# Fitting a nanobody to phosphopantetheine adenylyltransferase

How can a binder cover a surface where oily methionine, leucine and phenylalanine side chains lie among arginines, carboxylates and loop backbone? Burying nonpolar groups is favorable, but polar groups buried alongside them need partners to replace the water they lose. This is the problem a nanobody faces on phosphopantetheine adenylyltransferase from Dehalococcoides mccartyi. Every structure and binding outcome here is a prediction, with no experimental measurement behind it.

The target sequence is: MIAIYPGRFDPVTLGHLSVARRASGFCDRLIIAVFDNPAKPGLFTAAERVDLIKQSVKDLPNVEVHSFSGLMVNFARRMGVSLIIRGLRVGADFEREMEMYVMNRRLDEGIELCCLFSEPQYQYLSASLIKEVVMLGGDSSGLISEHVADALKNKLASA

The starting nanobody is: EVKLVESGGGLVQPGGSLRLSCAASGGTFSEHSMGWYRQTPGKQRDLVADIETDGSTEYGDSVKGRFTISRDNTKNTVYLQMNSLKPEDTAVYYCARLEVYESDDNIYFILYWGQGTQVTVSS

Residues are numbered sequentially along each chain, without an antibody numbering scheme. Each trial makes substitutions in the parent sequence, the best binder so far, and only an improvement replaces that parent.

## F109V

May I ask whether F109V is bad news for predicted binding? Yes, it is. In the parent, Phe109 of the binder's CDR3 loop nestles against target Phe35, Phe68, Met72 and Met100. The valine variant cannot be placed reliably on the target, so its contacts are unknown. Plausibly, valine gives up the ring's reach and offers no other interaction in exchange.

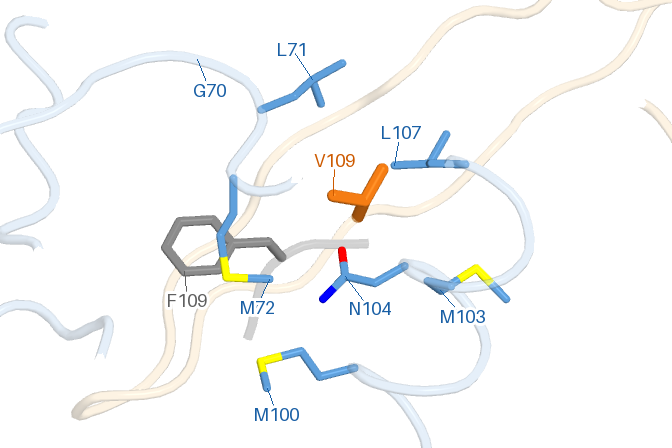
F109V, with the old side chain in gray, the new one in orange and target residues, including Met72 and Met100, in blue. Throughout, dashed lines are the polar contacts of just the one model drawn; the text counts only contacts that most of the models share.

## L98R and I107M

What do L98R and I107M do to predicted binding? They weaken it greatly. In the parent's CDR3, Leu98 rests on target Gly70 and Leu71, while Ile107 fits against target Gly7, Arg8 and Phe35 and hydrogen-bonds through its backbone to Arg86. The variant has no trustworthy pose. A charge in a nonpolar contact could be costly, as could methionine's different shape, but the effects cannot be separated.

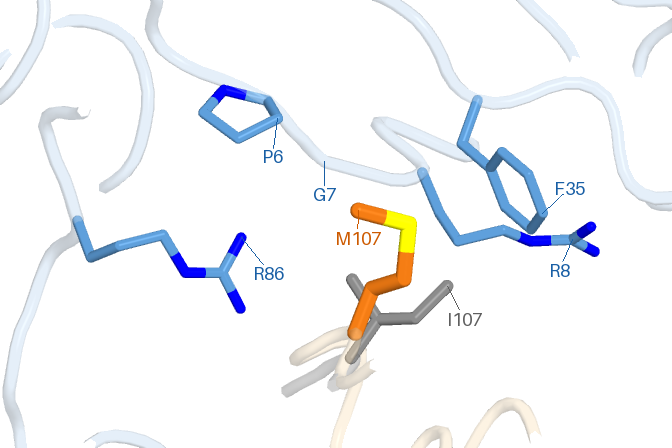
I107M beside target Gly7, Arg8, Phe35 and Arg86.

## D105H

Suppose D105H were present. Would the nanobody be a poorer binder? No, it is predicted to be about as good, and the parent stays. Asp105 in CDR3 touches target Ser126 and Ala127 and hydrogen-bonds to the latter's backbone. Histidine instead lies against target Arg89 and hydrogen-bonds to it. One set of contacts appears to stand in for the other.

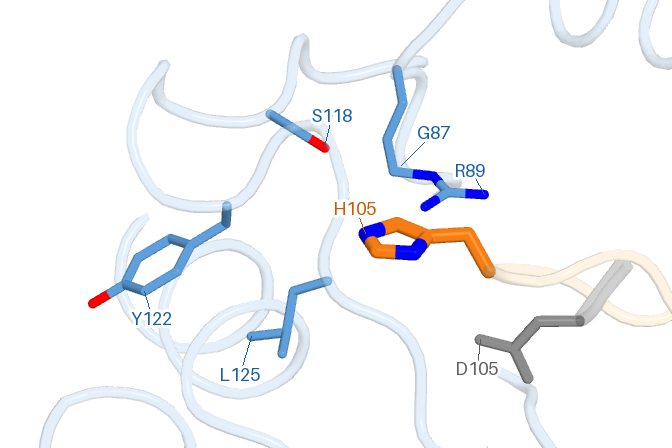
D105H, with the old binder overlaid on the new pose, near target Gly87, Arg89 and Leu125.

## Y101R, I107V and F109N

In the model, do Y101R, I107V and F109N tighten or loosen the complex? Neither to any notable degree, so none is kept. Binder position 101 loses its contact with target Arg96, while Val107 keeps much of isoleucine's role. Asn109 hydrogen-bonds to the backbone of target Met72 and Val73, suggesting that a polar group can find partners here. The whole pose also shifts, and gains may be masking losses.

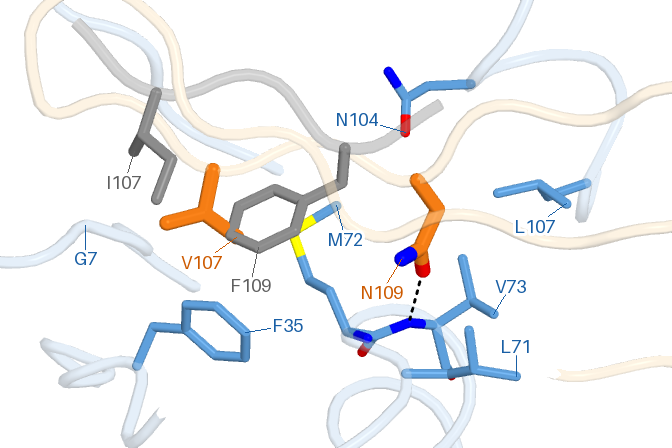
F109N and I107V among target Gly7, Phe35, Met72 and Val73.

## E52Q and S56R

Does the variant with E52Q and S56R retain less predicted affinity than the parent sequence? No, it holds far more, and it becomes the new parent. In CDR2, Gln52 preserves glutamate's hydrogen bond to the backbone of target Gly70 and adds contact with Ser69. Binder Ser56 has no steady partner, whereas arginine reaches target Asp36 to form a salt bridge. Removing a negative charge and adding a positive one may suit the surroundings of that aspartate, though the credit belongs to the pair.

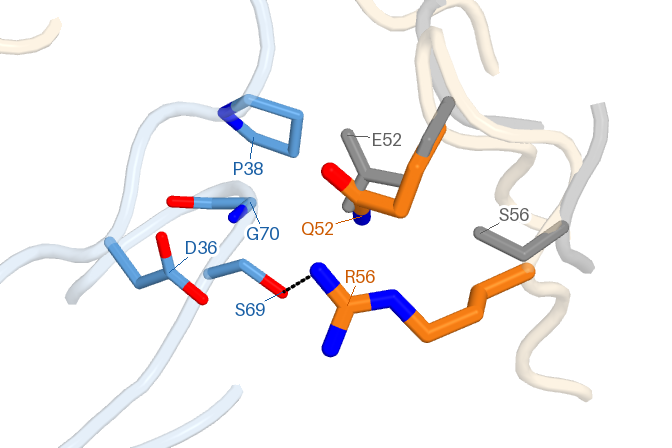
E52Q and S56R with target Asp36, Pro38, Ser69 and Gly70.

## D104N

Does D104N reduce the binder's predicted affinity? No, it leaves it about as is, and aspartate stays. This CDR3 residue trades a salt bridge with target Arg89 for a backbone hydrogen bond to it, plus a hydrogen bond to target Asp93. The charge seems replaceable, perhaps because surface salt bridges compete with water.

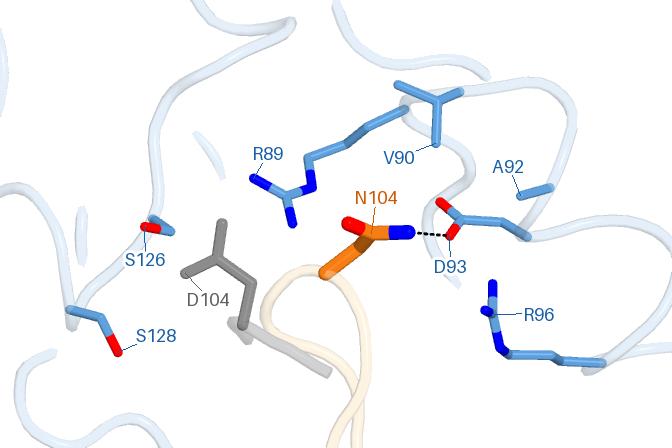
D104N near target Arg89, Asp93 and Ser126.

## F109Q

Is F109Q bad news for predicted binding? No, it is good news, and glutamine is carried forward. The ring's contacts with target Phe35, Phe68 and Met100 go, but Gln109 lies against target Leu71 and Met72 and hydrogen-bonds to the backbone of Gly70 and Met72. This apparently oily spot therefore offers polar partners too. That could explain why glutamine helps and asparagine is tolerated alongside other substitutions, while valine, whose side chain cannot hydrogen-bond, hurts.

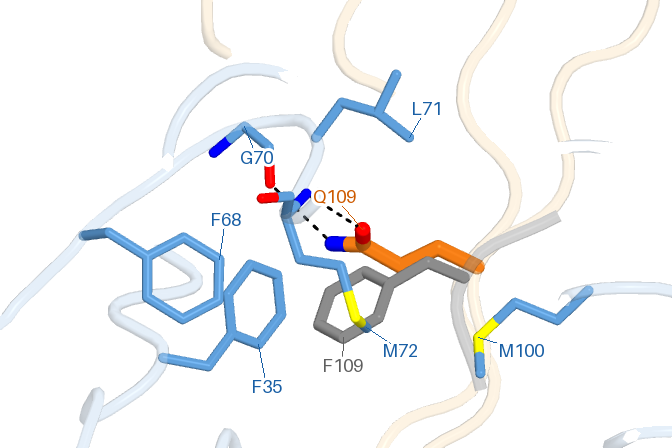
F109Q among target Phe35, Gly70, Leu71 and Met72.

## Q52F, E102Y and I110Y

What do Q52F, E102Y and I110Y do to modelled binding? They strengthen it, and all three enter the parent sequence. Phe52 covers target Ser69 and Gly70 but gives up a hydrogen bond. In CDR3, Tyr102 exchanges a salt bridge with target Arg8 for packing against Arg8 and Lys40, keeping a hydrogen bond to Asn37. Tyr110 retains contact with target Glu99 and Met100 and adds a hydrogen bond to the backbone of Arg96. Broad aromatic surfaces may repay the lost polar interactions, although no single ring can be credited.

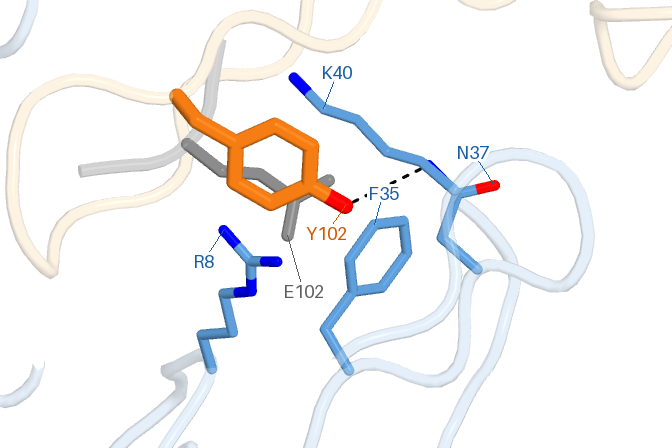
E102Y with target Arg8, Phe35, Asn37 and Lys40.

## T53L, D105Y and Y108Q

Suppose T53L, D105Y and Y108Q were present. Would this be a poorer binder? Yes, a far poorer one, by prediction. In CDR2, Leu53 loses threonine's hydrogen bond to the backbone of target Ala39. Tyr105 leaves target Ser126 and Ala127 for Gly87, Leu88 and Arg89. Gln108 in CDR3 still hydrogen-bonds to target Glu97 but no longer packs against it. Any of these could contribute, although histidine at 105 gives up the same old contacts without penalty.

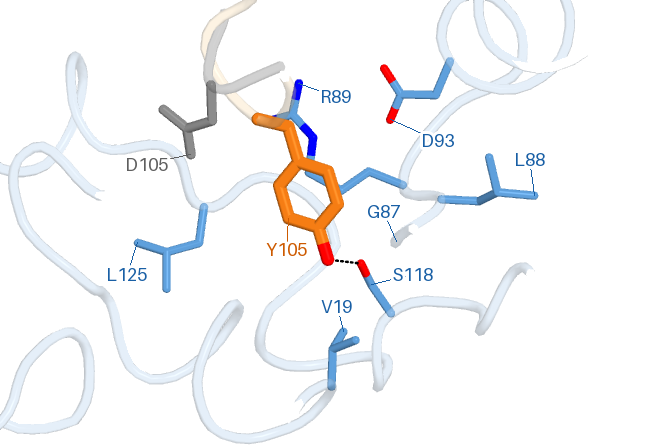
D105Y beside target Gly87, Leu88, Arg89 and Ser118.

## Y110F

In the model, does Y110F tighten or loosen the complex? Neither, and tyrosine remains. Removing the hydroxyl removes the hydrogen bond to the backbone of target Arg96, while the ring still sits on Glu99 and Met100. This clean comparison suggests that the bond adds little.

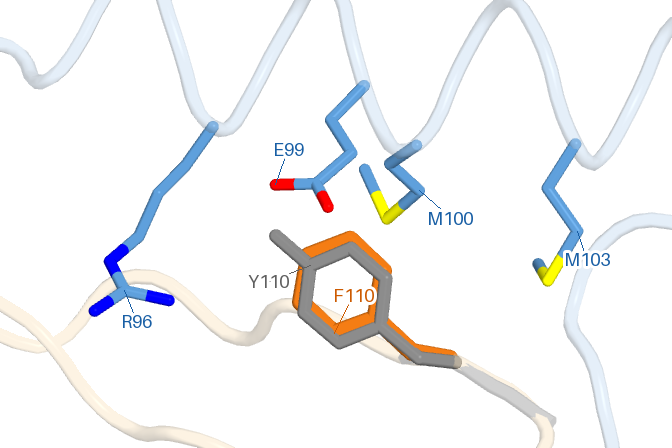
Y110F against target Arg96, Glu99 and Met100.

## D54S and L111V

Does the variant with D54S and L111V retain less predicted affinity than its parent? No, it retains about the same and is set aside. Ser54 in CDR2 only grazes target Pro38, which aspartate rests against, and Val111 in CDR3 keeps leucine's contacts with target Leu71 and Met103. Binder Arg56 also loses its salt bridge, and Thr53 its hydrogen bond, so neither interaction looks indispensable.

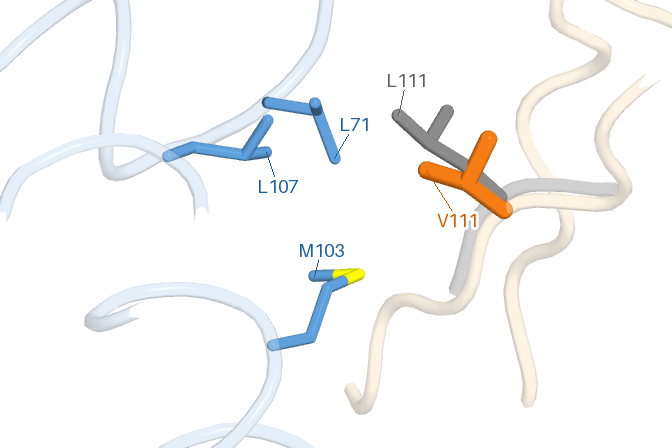
L111V with target Leu71, Met103 and Leu107.

## F52N and D105I

Do F52N and D105I reduce the computed affinity? Yes, they do. Asn52 hydrogen-bonds to target Ser69 and touches Pro38, but the ring's packing over Ser69 and Gly70 is gone. Ile105 moves to target Gly87, Leu88 and Arg89, as tyrosine does. Binder Leu98 and Leu111 also lose contact with target Leu71 and Met103, respectively, so the cost may be spread across the interface.

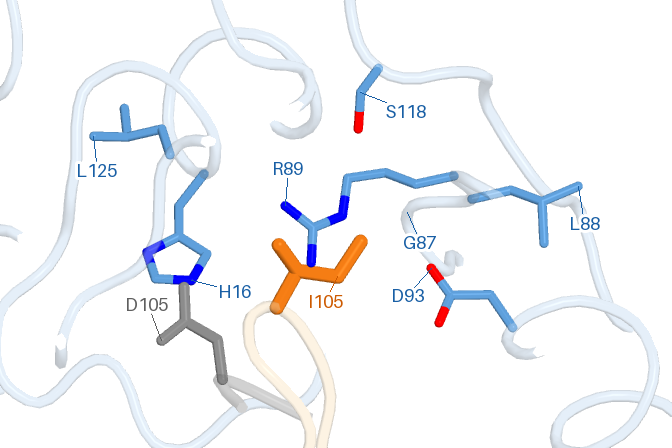
D105I near target Gly87, Leu88 and Arg89.

## R56Y, V100E and Y101W

May I ask whether R56Y, V100E and Y101W are bad news for predicted binding? Yes, very bad news. Tyr56 finds nothing steady to replace arginine's bonds to target Asp36 and Ser69. In CDR3, Glu100 gains a hydrogen bond to target Asn37 but sets a charged side chain against Phe35, where valine offers a nonpolar one. Trp101 keeps the contact with target Arg96. The first two substitutions are the likelier causes, though neither is tested alone.

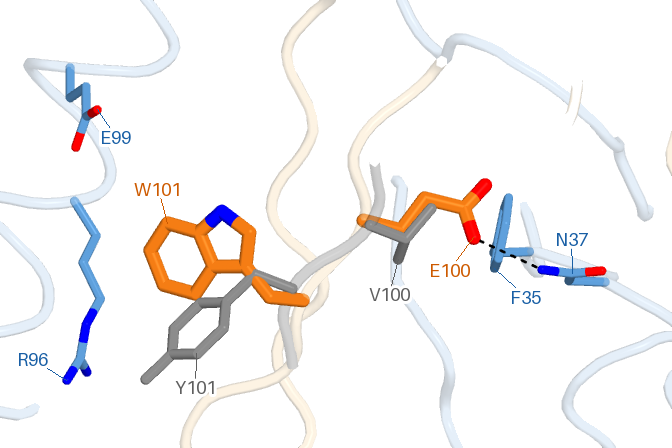
V100E and Y101W with target Phe35, Asn37, Arg96 and Glu99.

## D54W, Y102E and I107D

What do D54W, Y102E and I107D do to predicted binding? They weaken it sharply. Trp54 spreads from target Pro38 onto Ala39 and Ser69, and Glu102 and Asp107 form salt bridges with target Lys40 and Arg8, respectively. Yet the packing of binder Tyr102 disappears, as do isoleucine's contacts with target Gly7, Met72 and Arg86. The new charge pairs probably fail to repay the lost packing and the cost of stripping water from carboxylates.

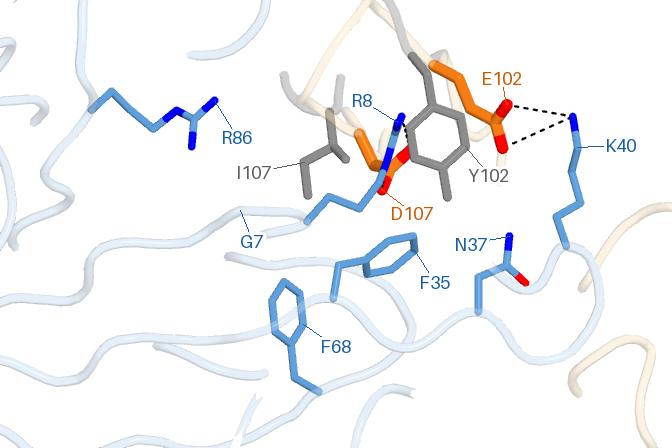
I107D and Y102E among target Arg8, Phe35, Lys40 and Arg86.

## T53F

Suppose T53F were present. Would the nanobody bind more poorly? Yes, it is expected to. Phenylalanine touches target Pro38 and Ala39 but loses the hydrogen bond to the Ala39 backbone, and binder Asp54 loses its own contact with Pro38. Because that bond also vanishes harmlessly in the trial of D54S and L111V, the ring's bulk may matter as much as the missing hydroxyl.

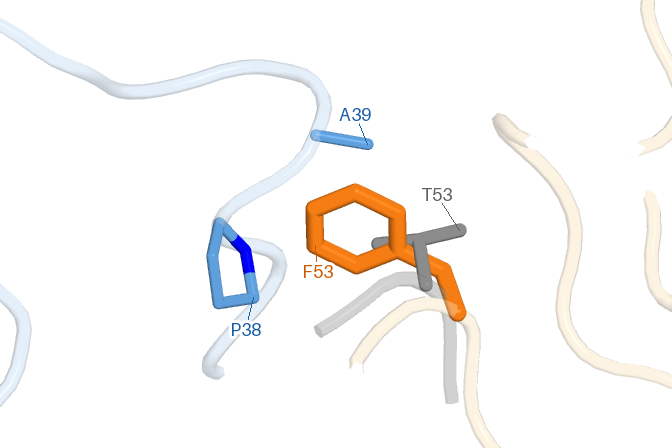
T53F beside target Pro38 and Ala39.

## D104Y

In the model, does D104Y tighten or loosen the complex? Neither, so the parent stands. Tyrosine gives up the salt bridge with target Arg89 and holds that residue through a backbone hydrogen bond. As with asparagine, the side chain's identity seems to matter little.

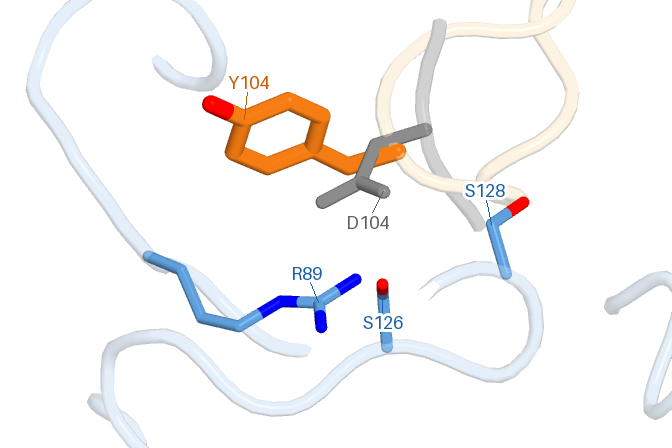
D104Y near target Arg89, Ser126 and Ser128.

## What the target wants from a binder

The best design overall comes from the trial of Q52F, E102Y and I110Y. Relative to the start it carries E52F, S56R, E102Y, F109Q and I110Y, and it is predicted to bind far better, with a confidently modelled interface.

Its sequence is: EVKLVESGGGLVQPGGSLRLSCAASGGTFSEHSMGWYRQTPGKQRDLVADIFTDGRTEYGDSVKGRFTISRDNTKNTVYLQMNSLKPEDTAVYYCARLEVYYSDDNIYQYLYWGQGTQVTVSS

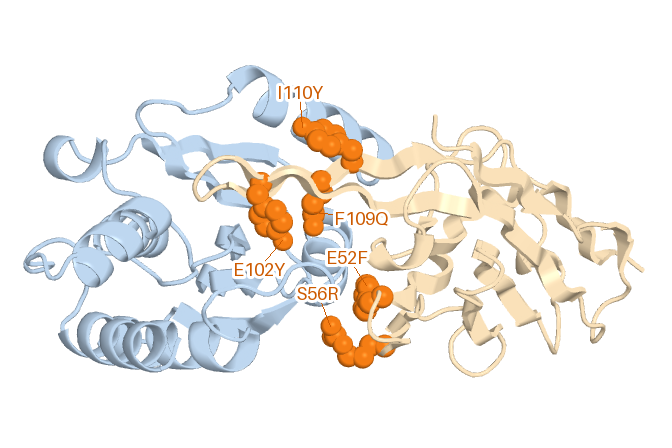
The final complex, with the target in pale blue, the binder in pale orange and side chains that differ from the start as orange spheres.

In CDR3, the predictions favor glutamine at 109 to meet the backbone of target Gly70 and Met72. They favor keeping nonpolar side chains around it, at binder positions 98, 100, 107 and 111, against target Phe35 and Leu71. Tyrosines at 102 and 108 combine packing with hydrogen bonds, and either tyrosine or phenylalanine serves at 110. Position 104 is permissive, and 105 accepts aspartate or histidine.

In CDR2, the favored combination is phenylalanine at 52, compact threonine at 53 and arginine at 56, facing target Asp36. Framework Tyr37 and Trp113 also cover target Leu107, though no trial tests them.

The predictions argue against valine at binder position 109 and a bulky ring at 53. They also disfavor charges at 98, 100 or 107, and tyrosine or isoleucine at 105, although that evidence comes only from combined substitutions. Overall, they favor a binder that keeps the target's nonpolar patches covered and supplies polar partners to its loop backbone.